# Refining a nanobody against an Arthrobacter ATPase

The target, an Arthrobacter ATPase (possibly one domain of it): MTGNFIASSSIDIDADAERVWTVLTDPSAIKDFMFGTEASTDWTIGGPITWRGTWEGKDYEDKGVILEFEPGKRLVNTHFSPLSGQDDIPENYHTLTWTLEPQDGKTRLTLTQDKNGSPEEAKHAEGMWDSLVKSVKQIAERG

The starting nanobody (VHH): DVQLVESGGGLVQPGGSLRLSCAASESISPKEPLAWYRQGPGEQRELVAVIISALSSLYADSVKGRFTISRDNAKNMVYLLMSNLRPEDTAVYYCNRDGEPPWGQGTQVTVSS

Here is the predicted structure of the unmutated complex.
Amino acid sequence: MTGNFIASSSIDIDADAERVWTVLTDPSAIKDFMFGTEASTDWTIGGPITWRGTWEGKDYEDKGVILEFEPGKRLVNTHFSPLSGQDDIPENYHTLTWTLEPQDGKTRLTLTQDKNGSPEEAKHAEGMWDSLVKSVKQIAERG
Amino acid sequence: DVQLVESGGGLVQPGGSLRLSCAASESISPKEPLAWYRQGPGEQRELVAVIISALSSLYADSVKGRFTISRDNAKNMVYLLMSNLRPEDTAVYYCNRDGEPPWGQGTQVTVSS
Repeated sequence: MTGNFIASSSIDIDADAERVWTVLTDPSAIKDFMFGTEASTDWTIGGPITWRGTWEGKDYEDKGVILEFEPGKRLVNTHFSPLSGQDDIPENYHTLTWTLEPQDGKTRLTLTQDKNGSPEEAKHAEGMWDSLVKSVKQIAERG
Repeated sequence: DVQLVESGGGLVQPGGSLRLSCAASESISPKEPLAWYRQGPGEQRELVAVIISALSSLYADSVKGRFTISRDNAKNMVYLLMSNLRPEDTAVYYCNRDGEPPWGQGTQVTVSS
């Protein structure tokens, strides 16, 4: 495995784990916190998840597999973008792990991503994930 | 009117690395794509990399596996991490939102022994 630095982003959310989980798995909310990207899955373990969007009139579709789905606790999925130019082989898929930890009526959300090729790449990925989990927090805390 | 200012260019040997930065004068929506372009001597400006979504970036074939684009929305910054640089990467590098004027002054990258 070439380059396996882990990107990690965490945020404390003033909402319980069930509320945060609902946001993470609701298609409308996903489109919001993924900045317009539309996710499609039935959450079947071993089943597909795809992400679609458009850039300058060109459609794109990323793909992955649901590996774990534990309501209110943990989601694990993989991700690969054909636009990266990498071969569609298991070595080029990232594994994303979403963990919810209850803390006195609040929730700590942690998102990790494996297979970053350097500490610098991991830090850049963390910057993207920091924006994403902040958006999840804002949605979950919305009255 | 958002202004984008490029920096971080310089002279580097083949095989070297550089990190380019692009500072935006004000906040740009996370939903808005941000890209790097380059223009080599006597050439037309070409797309190098673009952040399309939270999960996806597009790269020109000539830079795949060597360049990484990222953004930090809290700081209104976009970066291009360039590694394993080649003489063919010599160009003025620009950041831009939609590939249309106005363009900044860019930052010169020169790859030469």

The site combines target aromatics (Phe35, Trp51, Trp55, Tyr60, Trp129) and other hydrophobic residues (Met34, Leu83, Met128) with polar ones such as Asp62, His79 and His124. The nanobody meets it through CDR1, CDR2 and part of its framework. Numbering is sequential along each chain, without an antibody scheme.

All structures are models, and each mutation's effect on binding is computed, not measured. Every variant is built from and compared with the current lead, at first the starting design. Mutations are always in the nanobody.

## 1. Val50→Arg + Leu55→Phe + Ser57→Ala + Leu58→Ser

Predicted binding is reduced. In the current lead, Val50 and Leu58 rest against target Trp55, Ser57 grazes target Leu83, and Leu55 sits among target Met34, Trp51, His79 and Trp129. The variant cannot be placed reliably. Disturbing several hydrophobic CDR2 contacts is a plausible cause, but no single mutation can be blamed.

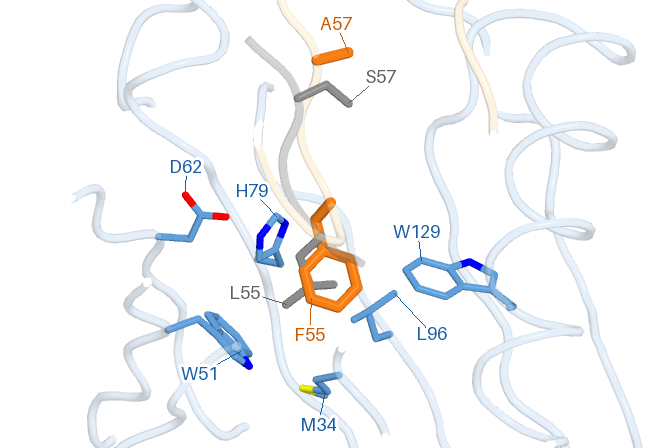
Leu55→Phe and Ser57→Ala near target Met34, Trp51, His79 and Trp129, with old side chains gray, new ones orange and target residues blue. These views use one predicted model apiece and draw its polar contacts as dashes; the discussion ignores those that don't recur across predictions.

## 2. Val50→His + Leu58→Tyr

This pair is computed to be unfavorable. Both original side chains contact target Trp55, and Leu58 also meets target Leu83. No dependable complex emerges, perhaps because bulkier, more polar rings fit this patch poorly.

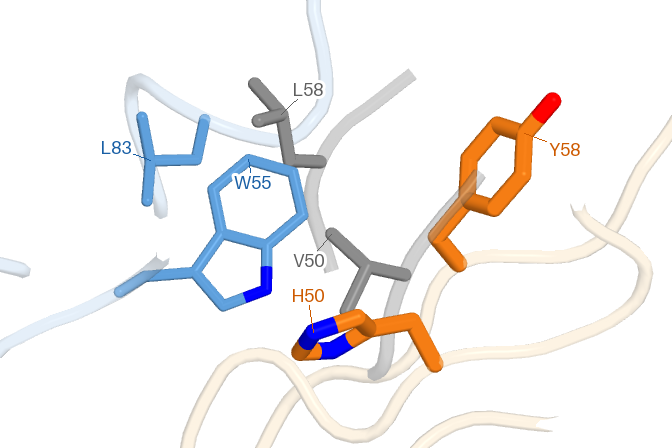
Val50→His and Leu58→Tyr beside target Trp55 and Leu83.

## 3. Lys31→Val + Ser53→Thr

The variant has reduced predicted binding. The nanobody's Lys31, in CDR1, lies against target Phe35, and its Ser53 against target Tyr60. Both replacements branch close to the backbone and might crowd these loops, though their contacts are uncertain.

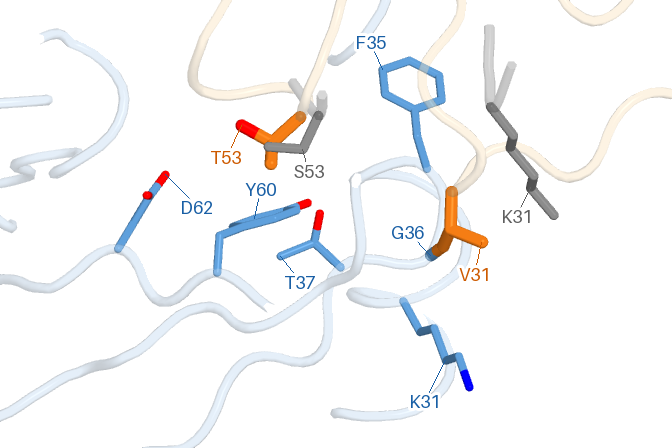
Lys31→Val and Ser53→Thr with target Phe35, Thr37, Tyr60 and Asp62.

## 4. Ser57→Glu

On its own, this mutation reduces predicted binding. Ser57 only skims target Leu83, and the variant has no trustworthy placement, so the contacts do not explain the loss.

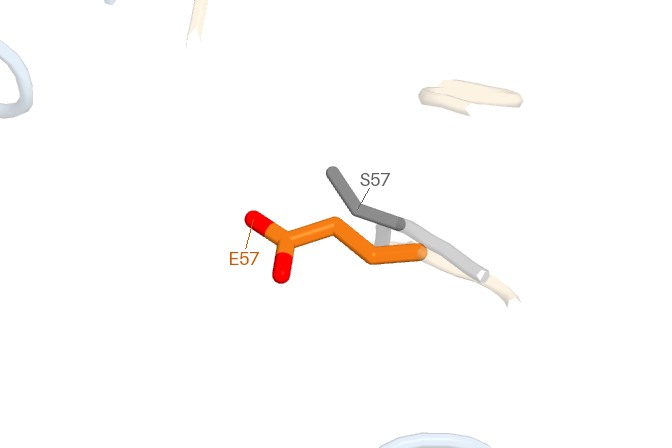
Ser57→Glu, with no target residue close enough to draw.

## 5. Lys31→Ser + Ser56→Thr

Predicted binding is essentially unchanged, and the current lead stays. The shorter Ser31 gives up most of the contact with target Phe35. Thr56 keeps serine's hydrogen bond to target Asp62 and adds contact with target Leu83, as its extra methyl group might allow. A small loss and gain may cancel.

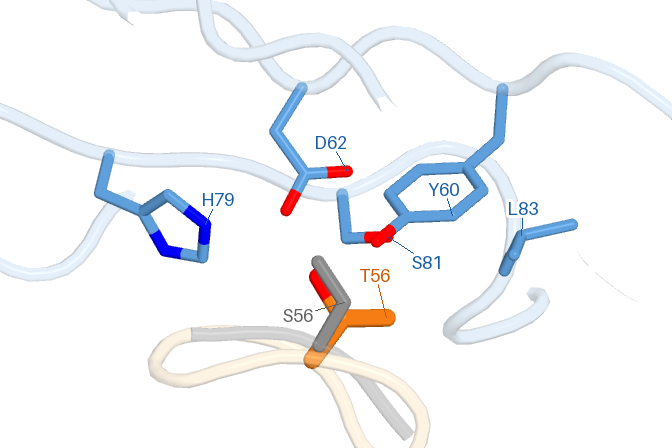
Ser56→Thr among target Tyr60, Asp62, His79, Ser81 and Leu83.

## 6. Pro30→Lys + Leu58→Lys

Together these are computed to be unfavorable. Pro30 contacts target Phe35, while Leu58 contacts target Trp55 and Leu83. Placing charges beside both nonpolar patches may be costly, but the modelled complex is too uncertain to show how.

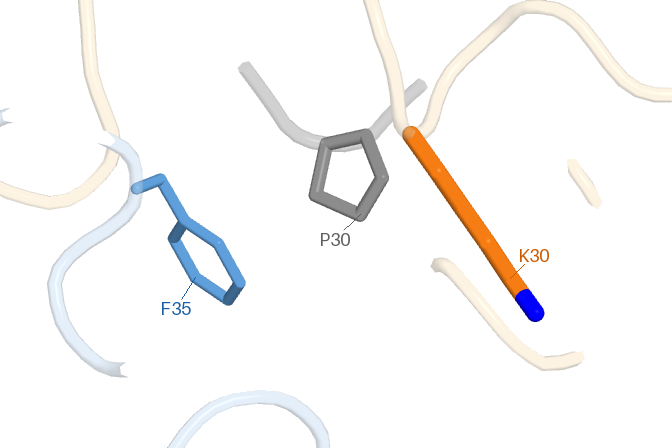
Pro30→Lys near target Phe35, with the variant overlaid on the earlier design's pose.

## 7. Val50→Ala + Ala54→Asn

Here predicted binding is reduced. Val50 touches target Trp55, and Ala54 nestles against target Met34 and Phe35. The new contacts are unresolved. Alanine probably covers less of the tryptophan, while asparagine brings a polar amide to a hydrophobic spot.

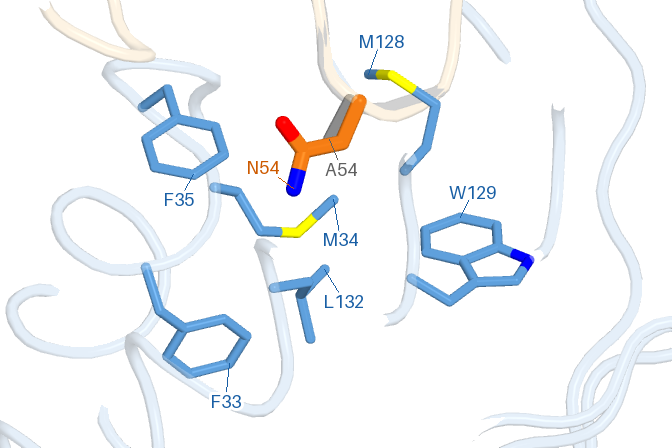
Ala54→Asn with target Met34, Phe35, Met128 and Trp129.

## 8. Pro30→Lys + Lys31→Ile

This CDR1 pair is computed to be unfavorable. Both original residues lean on target Phe35, and the variant finds no convincing binding mode. Losing proline's rigidity may loosen the loop, although neither mutation is tested alone.

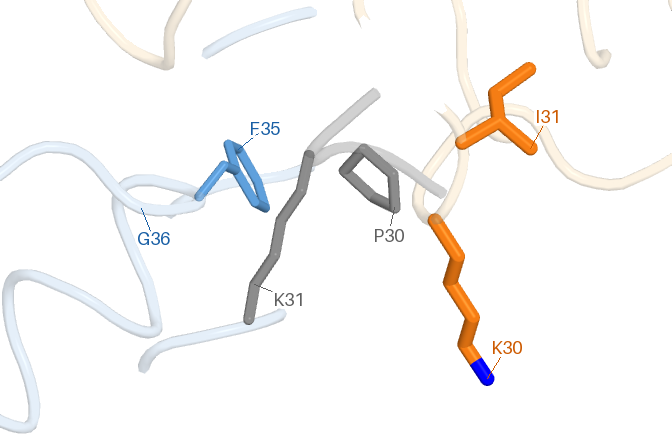
Pro30→Lys and Lys31→Ile by target Phe35 and Gly36, overlaid on the earlier design's pose.

## 9. Pro33→Ser + Ala54→Pro

Predicted binding is improved, and this variant becomes the current lead. In CDR1, Ser33 replaces proline's nonpolar contact with target Trp55 by a hydrogen bond. Pro54 keeps alanine's contact with target Phe35, though not with Met34. Unlike the earlier asparagine, proline is nonpolar, and it may steady CDR2. Either mutation could supply the gain.

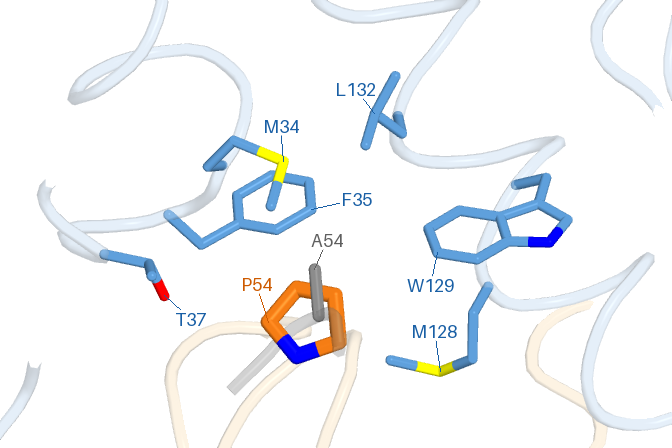
Ala54→Pro with target Met34, Phe35, Met128 and Trp129.

## 10. Glu32→Asn + Ser53→Gly

The pair is computed to be favorable, and both mutations are carried forward. Position 32 makes no lasting target contact before or after. Ser53 by now only brushes target Thr37, Tyr60 and Met128, and Gly53 brushes the last two.

The larger shifts lie elsewhere. Nanobody Ile51 and Arg71 gain contact with target His124, and Asp72 with target Lys123. Meanwhile Pro54 leaves target Phe35, and Asn73 loses its hydrogen bond to target Ser131. Glycine's backbone freedom may let the nanobody settle differently against the helix bearing His124.

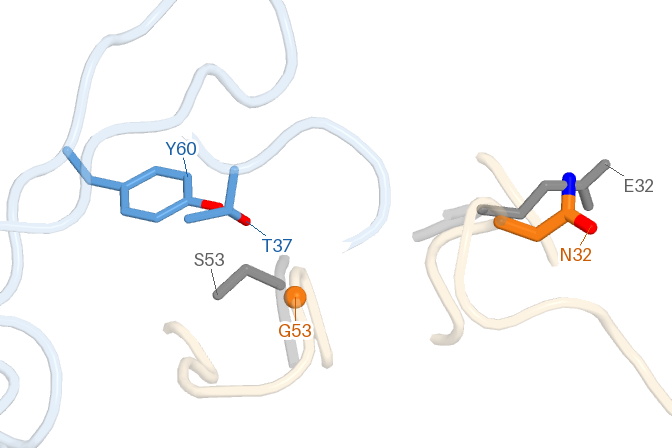
Ser53→Gly and Glu32→Asn with target Thr37 and Tyr60.

## 11. Leu55→Met

This single mutation improves predicted binding and joins the current lead. Methionine meets the same target residues as leucine: Met34, Trp51, His79 and Trp129. The gain presumably comes from fit, since an unbranched chain can adapt to a pocket and its polarizable sulfur suits aromatic rings.

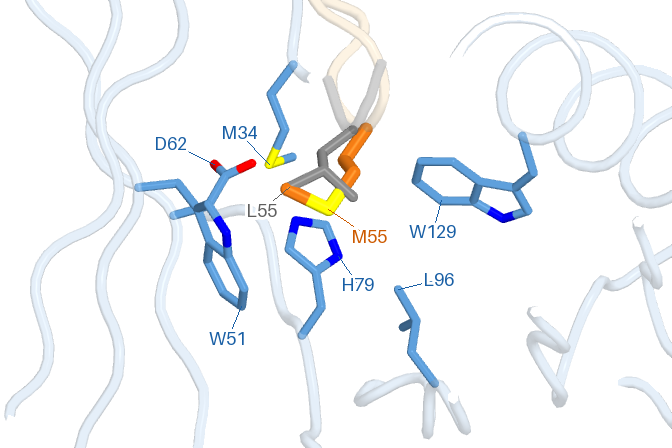
Leu55→Met among target Met34, Trp51, His79 and Trp129.

## 12. Gly53→Phe + Met55→Ala + Ser56→Ala + Leu58→Phe

Predicted binding is greatly reduced, with no reliable complex to inspect. Alanine is too short to fill Met55's pocket and cannot reproduce Ser56's hydrogen bond to target Asp62. The phenylalanines also add bulk where Gly53 approaches target Tyr60 and Leu58 meets target Leu83. All four could contribute.

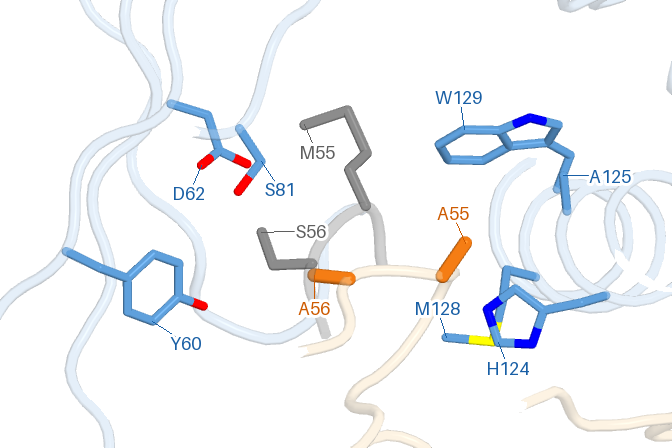
Met55→Ala and Ser56→Ala near target Tyr60, Asp62, Met128 and Trp129, overlaid on the earlier design's pose.

## 13. Ser57→Glu + Glu100→Arg

This combination is computed to be strongly unfavorable. Ser57 makes only glancing contact with target Leu83 and Ser84, and Glu100, in CDR3, has no stable partner on the target. The variant's placement is uncertain, and these sparse contacts leave the large loss unexplained.

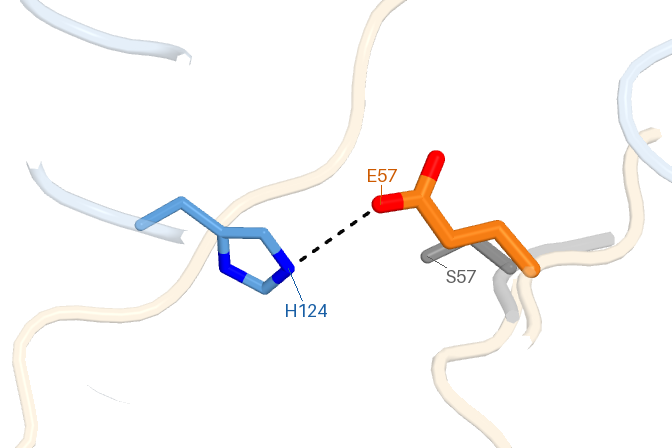
Ser57→Glu beside target His124.

## 14. Ser33→Arg + Ile51→Pro + Ile52→Leu + Gly53→Lys

A large reduction in predicted binding follows. In the current lead, Ile51 contacts target His124, and Ile52 spans target Trp55, Tyr60 and Leu83. Ser33 and Gly53 touch the target lightly. No clear binding mode remains. Proline may distort the start of CDR2, and long cationic chains may not fit where small residues sit.

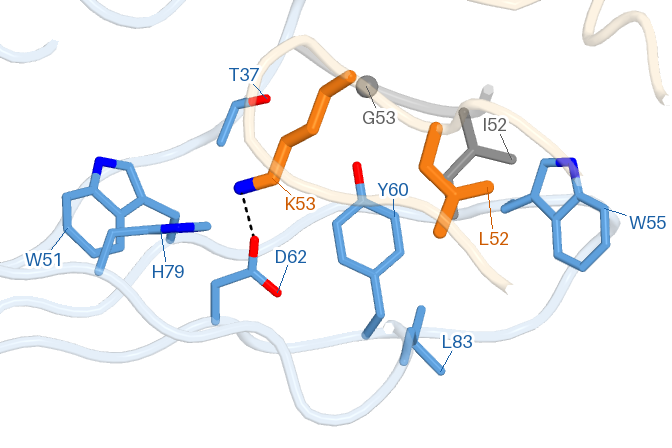
Ile52→Leu and Gly53→Lys with target Trp51, Trp55, Tyr60 and Leu83.

## 15. Ser33→Leu + Val50→Leu + Ile51→Met + Ser57→Gly

Predicted binding is sharply reduced. Ser33 and Val50 border target Trp55, Ile51 meets target His124, and Ser57 lies near target Leu83. The new arrangement is unresolved, but two larger side chains could crowd Trp55, and glycine could slacken CDR2.

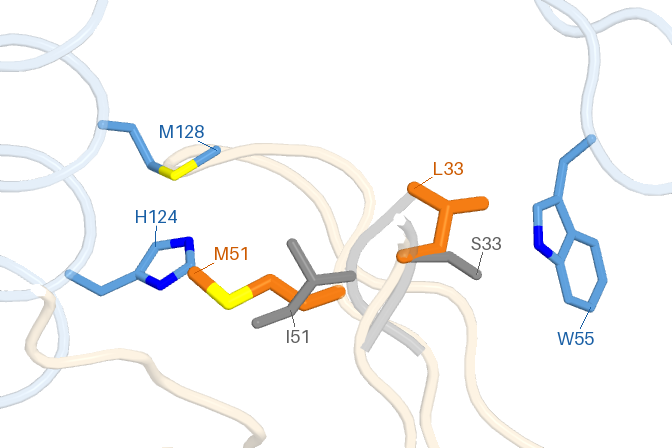
Ser33→Leu and Ile51→Met with target Trp55, His124 and Met128, overlaid on the earlier design's pose.

## 16. Leu58→Lys + Gly99→Asp

The variant is computed to be highly unfavorable. Lys58 contacts target Trp55 instead of leucine's partner, target Leu83. In CDR3, Asp99 brings a negative charge close to target Glu56, where glycine has no persistent contact, so repulsion is plausible. Regained contacts, Arg71 with target Met128 and Asn73 with target Ser131, do not compensate.

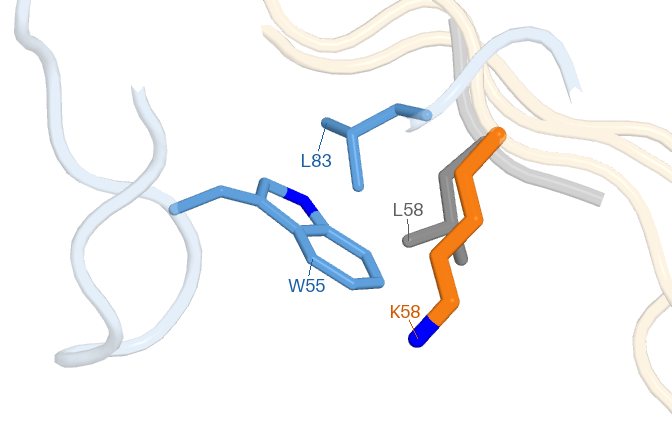
Leu58→Lys beside target Trp55 and Leu83.

## 17. Leu58→Lys

Alone, this mutation greatly reduces predicted binding, so a large loss does not require Asp99. Lysine again trades target Leu83 for Trp55, and nanobody Asn73 loses contact with target Gly127. Leaving the hydrophobic Leu83 less covered is one likely cost.

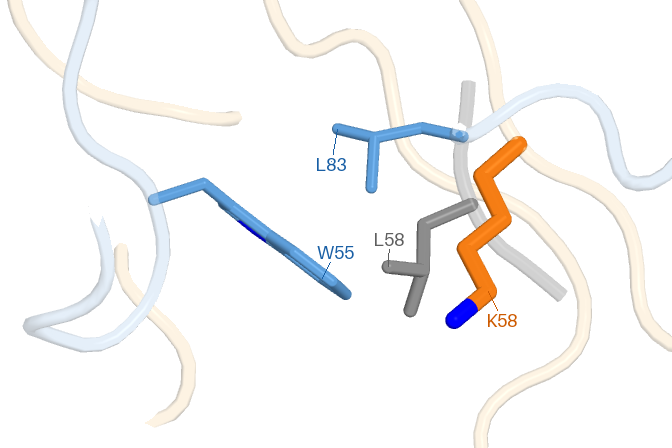
Leu58→Lys with target Trp55 and Leu83.

## 18. Ser56→Thr + Ser57→Glu + Leu58→Lys + Glu100→Arg

Predicted binding is improved, and all four mutations are kept. Thr56 retains the hydrogen bond to target Asp62 and adds contacts with target Tyr60 and Leu83. Glu57 exchanges serine's faint contacts for a hydrogen bond to target His124. Lys58 now reaches both target Trp55 and Leu83. Arg100, like glutamate before it, has no consistent target contact, while Arg71 regains target Met128.

Ser57→Glu + Glu100→Arg and Leu58→Lys are each computed to be strongly unfavorable on this same parent, so their effects depend on context. Thr56 may position the loop so that its neighbors find partners, but no variant isolates that role.

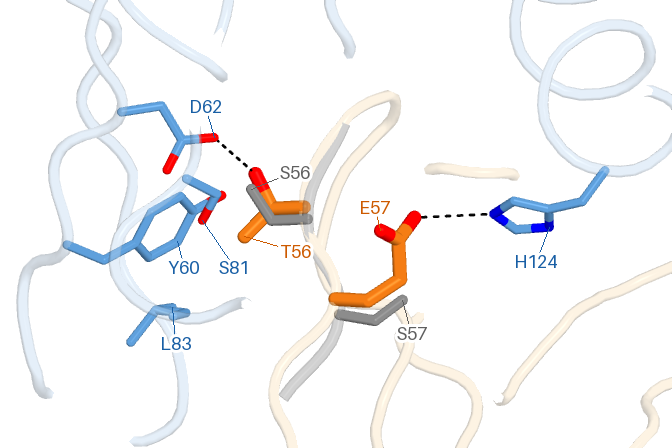
Ser56→Thr and Ser57→Glu with target Tyr60, Asp62, Leu83 and His124.

## The final design

Variant 18 is the best overall, with predicted binding greatly improved over the start and a confidently modelled interface. It carries Glu32→Asn + Pro33→Ser + Ser53→Gly + Ala54→Pro + Leu55→Met + Ser56→Thr + Ser57→Glu + Leu58→Lys + Glu100→Arg.

Its sequence: DVQLVESGGGLVQPGGSLRLSCAASESISPKNSLAWYRQGPGEQRELVAVIIGPMTEKYADSVKGRFTISRDNAKNMVYLLMSNLRPEDTAVYYCNRDGRPPWGQGTQVTVSS

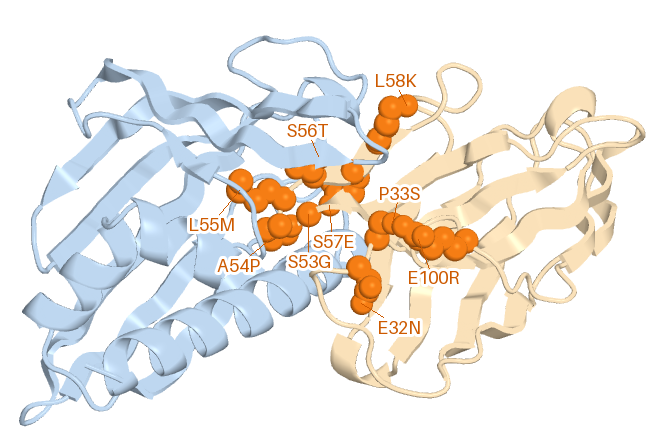
The final complex, with the target pale blue, the nanobody pale orange and side chains that differ from the start as orange spheres.

## What this target wants from a binder

The predictions favor an interface centered on CDR2. Position 55 suits a flexible hydrophobic chain among target Met34, Trp51, His79 and Trp129, and methionine there is the only gain traced to one mutation. Every lead keeps the aliphatic Val50, Ile51 and Ile52, which end up covering target Trp55, His124 and Tyr60. Compact residues are favored at 33, 53 and 54 (serine, glycine and proline), though the evidence comes from combined mutations.

At 56, a hydroxyl maintains the hydrogen bond to target Asp62. Thr56, Glu57 and Lys58 are favored as a set, tested alongside Arg100, that engages target His124 while keeping Leu83 covered. Around this core, nanobody Pro30 and Lys31 rest on target Phe35. Framework residues 68 and 70 to 73 line the His124 helix, and Arg19 forms a salt bridge with target Glu120.

The predictions argue against introducing Glu57 or Lys58 alone. More tentatively, they disfavor replacing Pro30 or Val50, adding bulk at 33 or 53, trimming 55 and 56 to alanine, and placing a negative charge near target Glu56.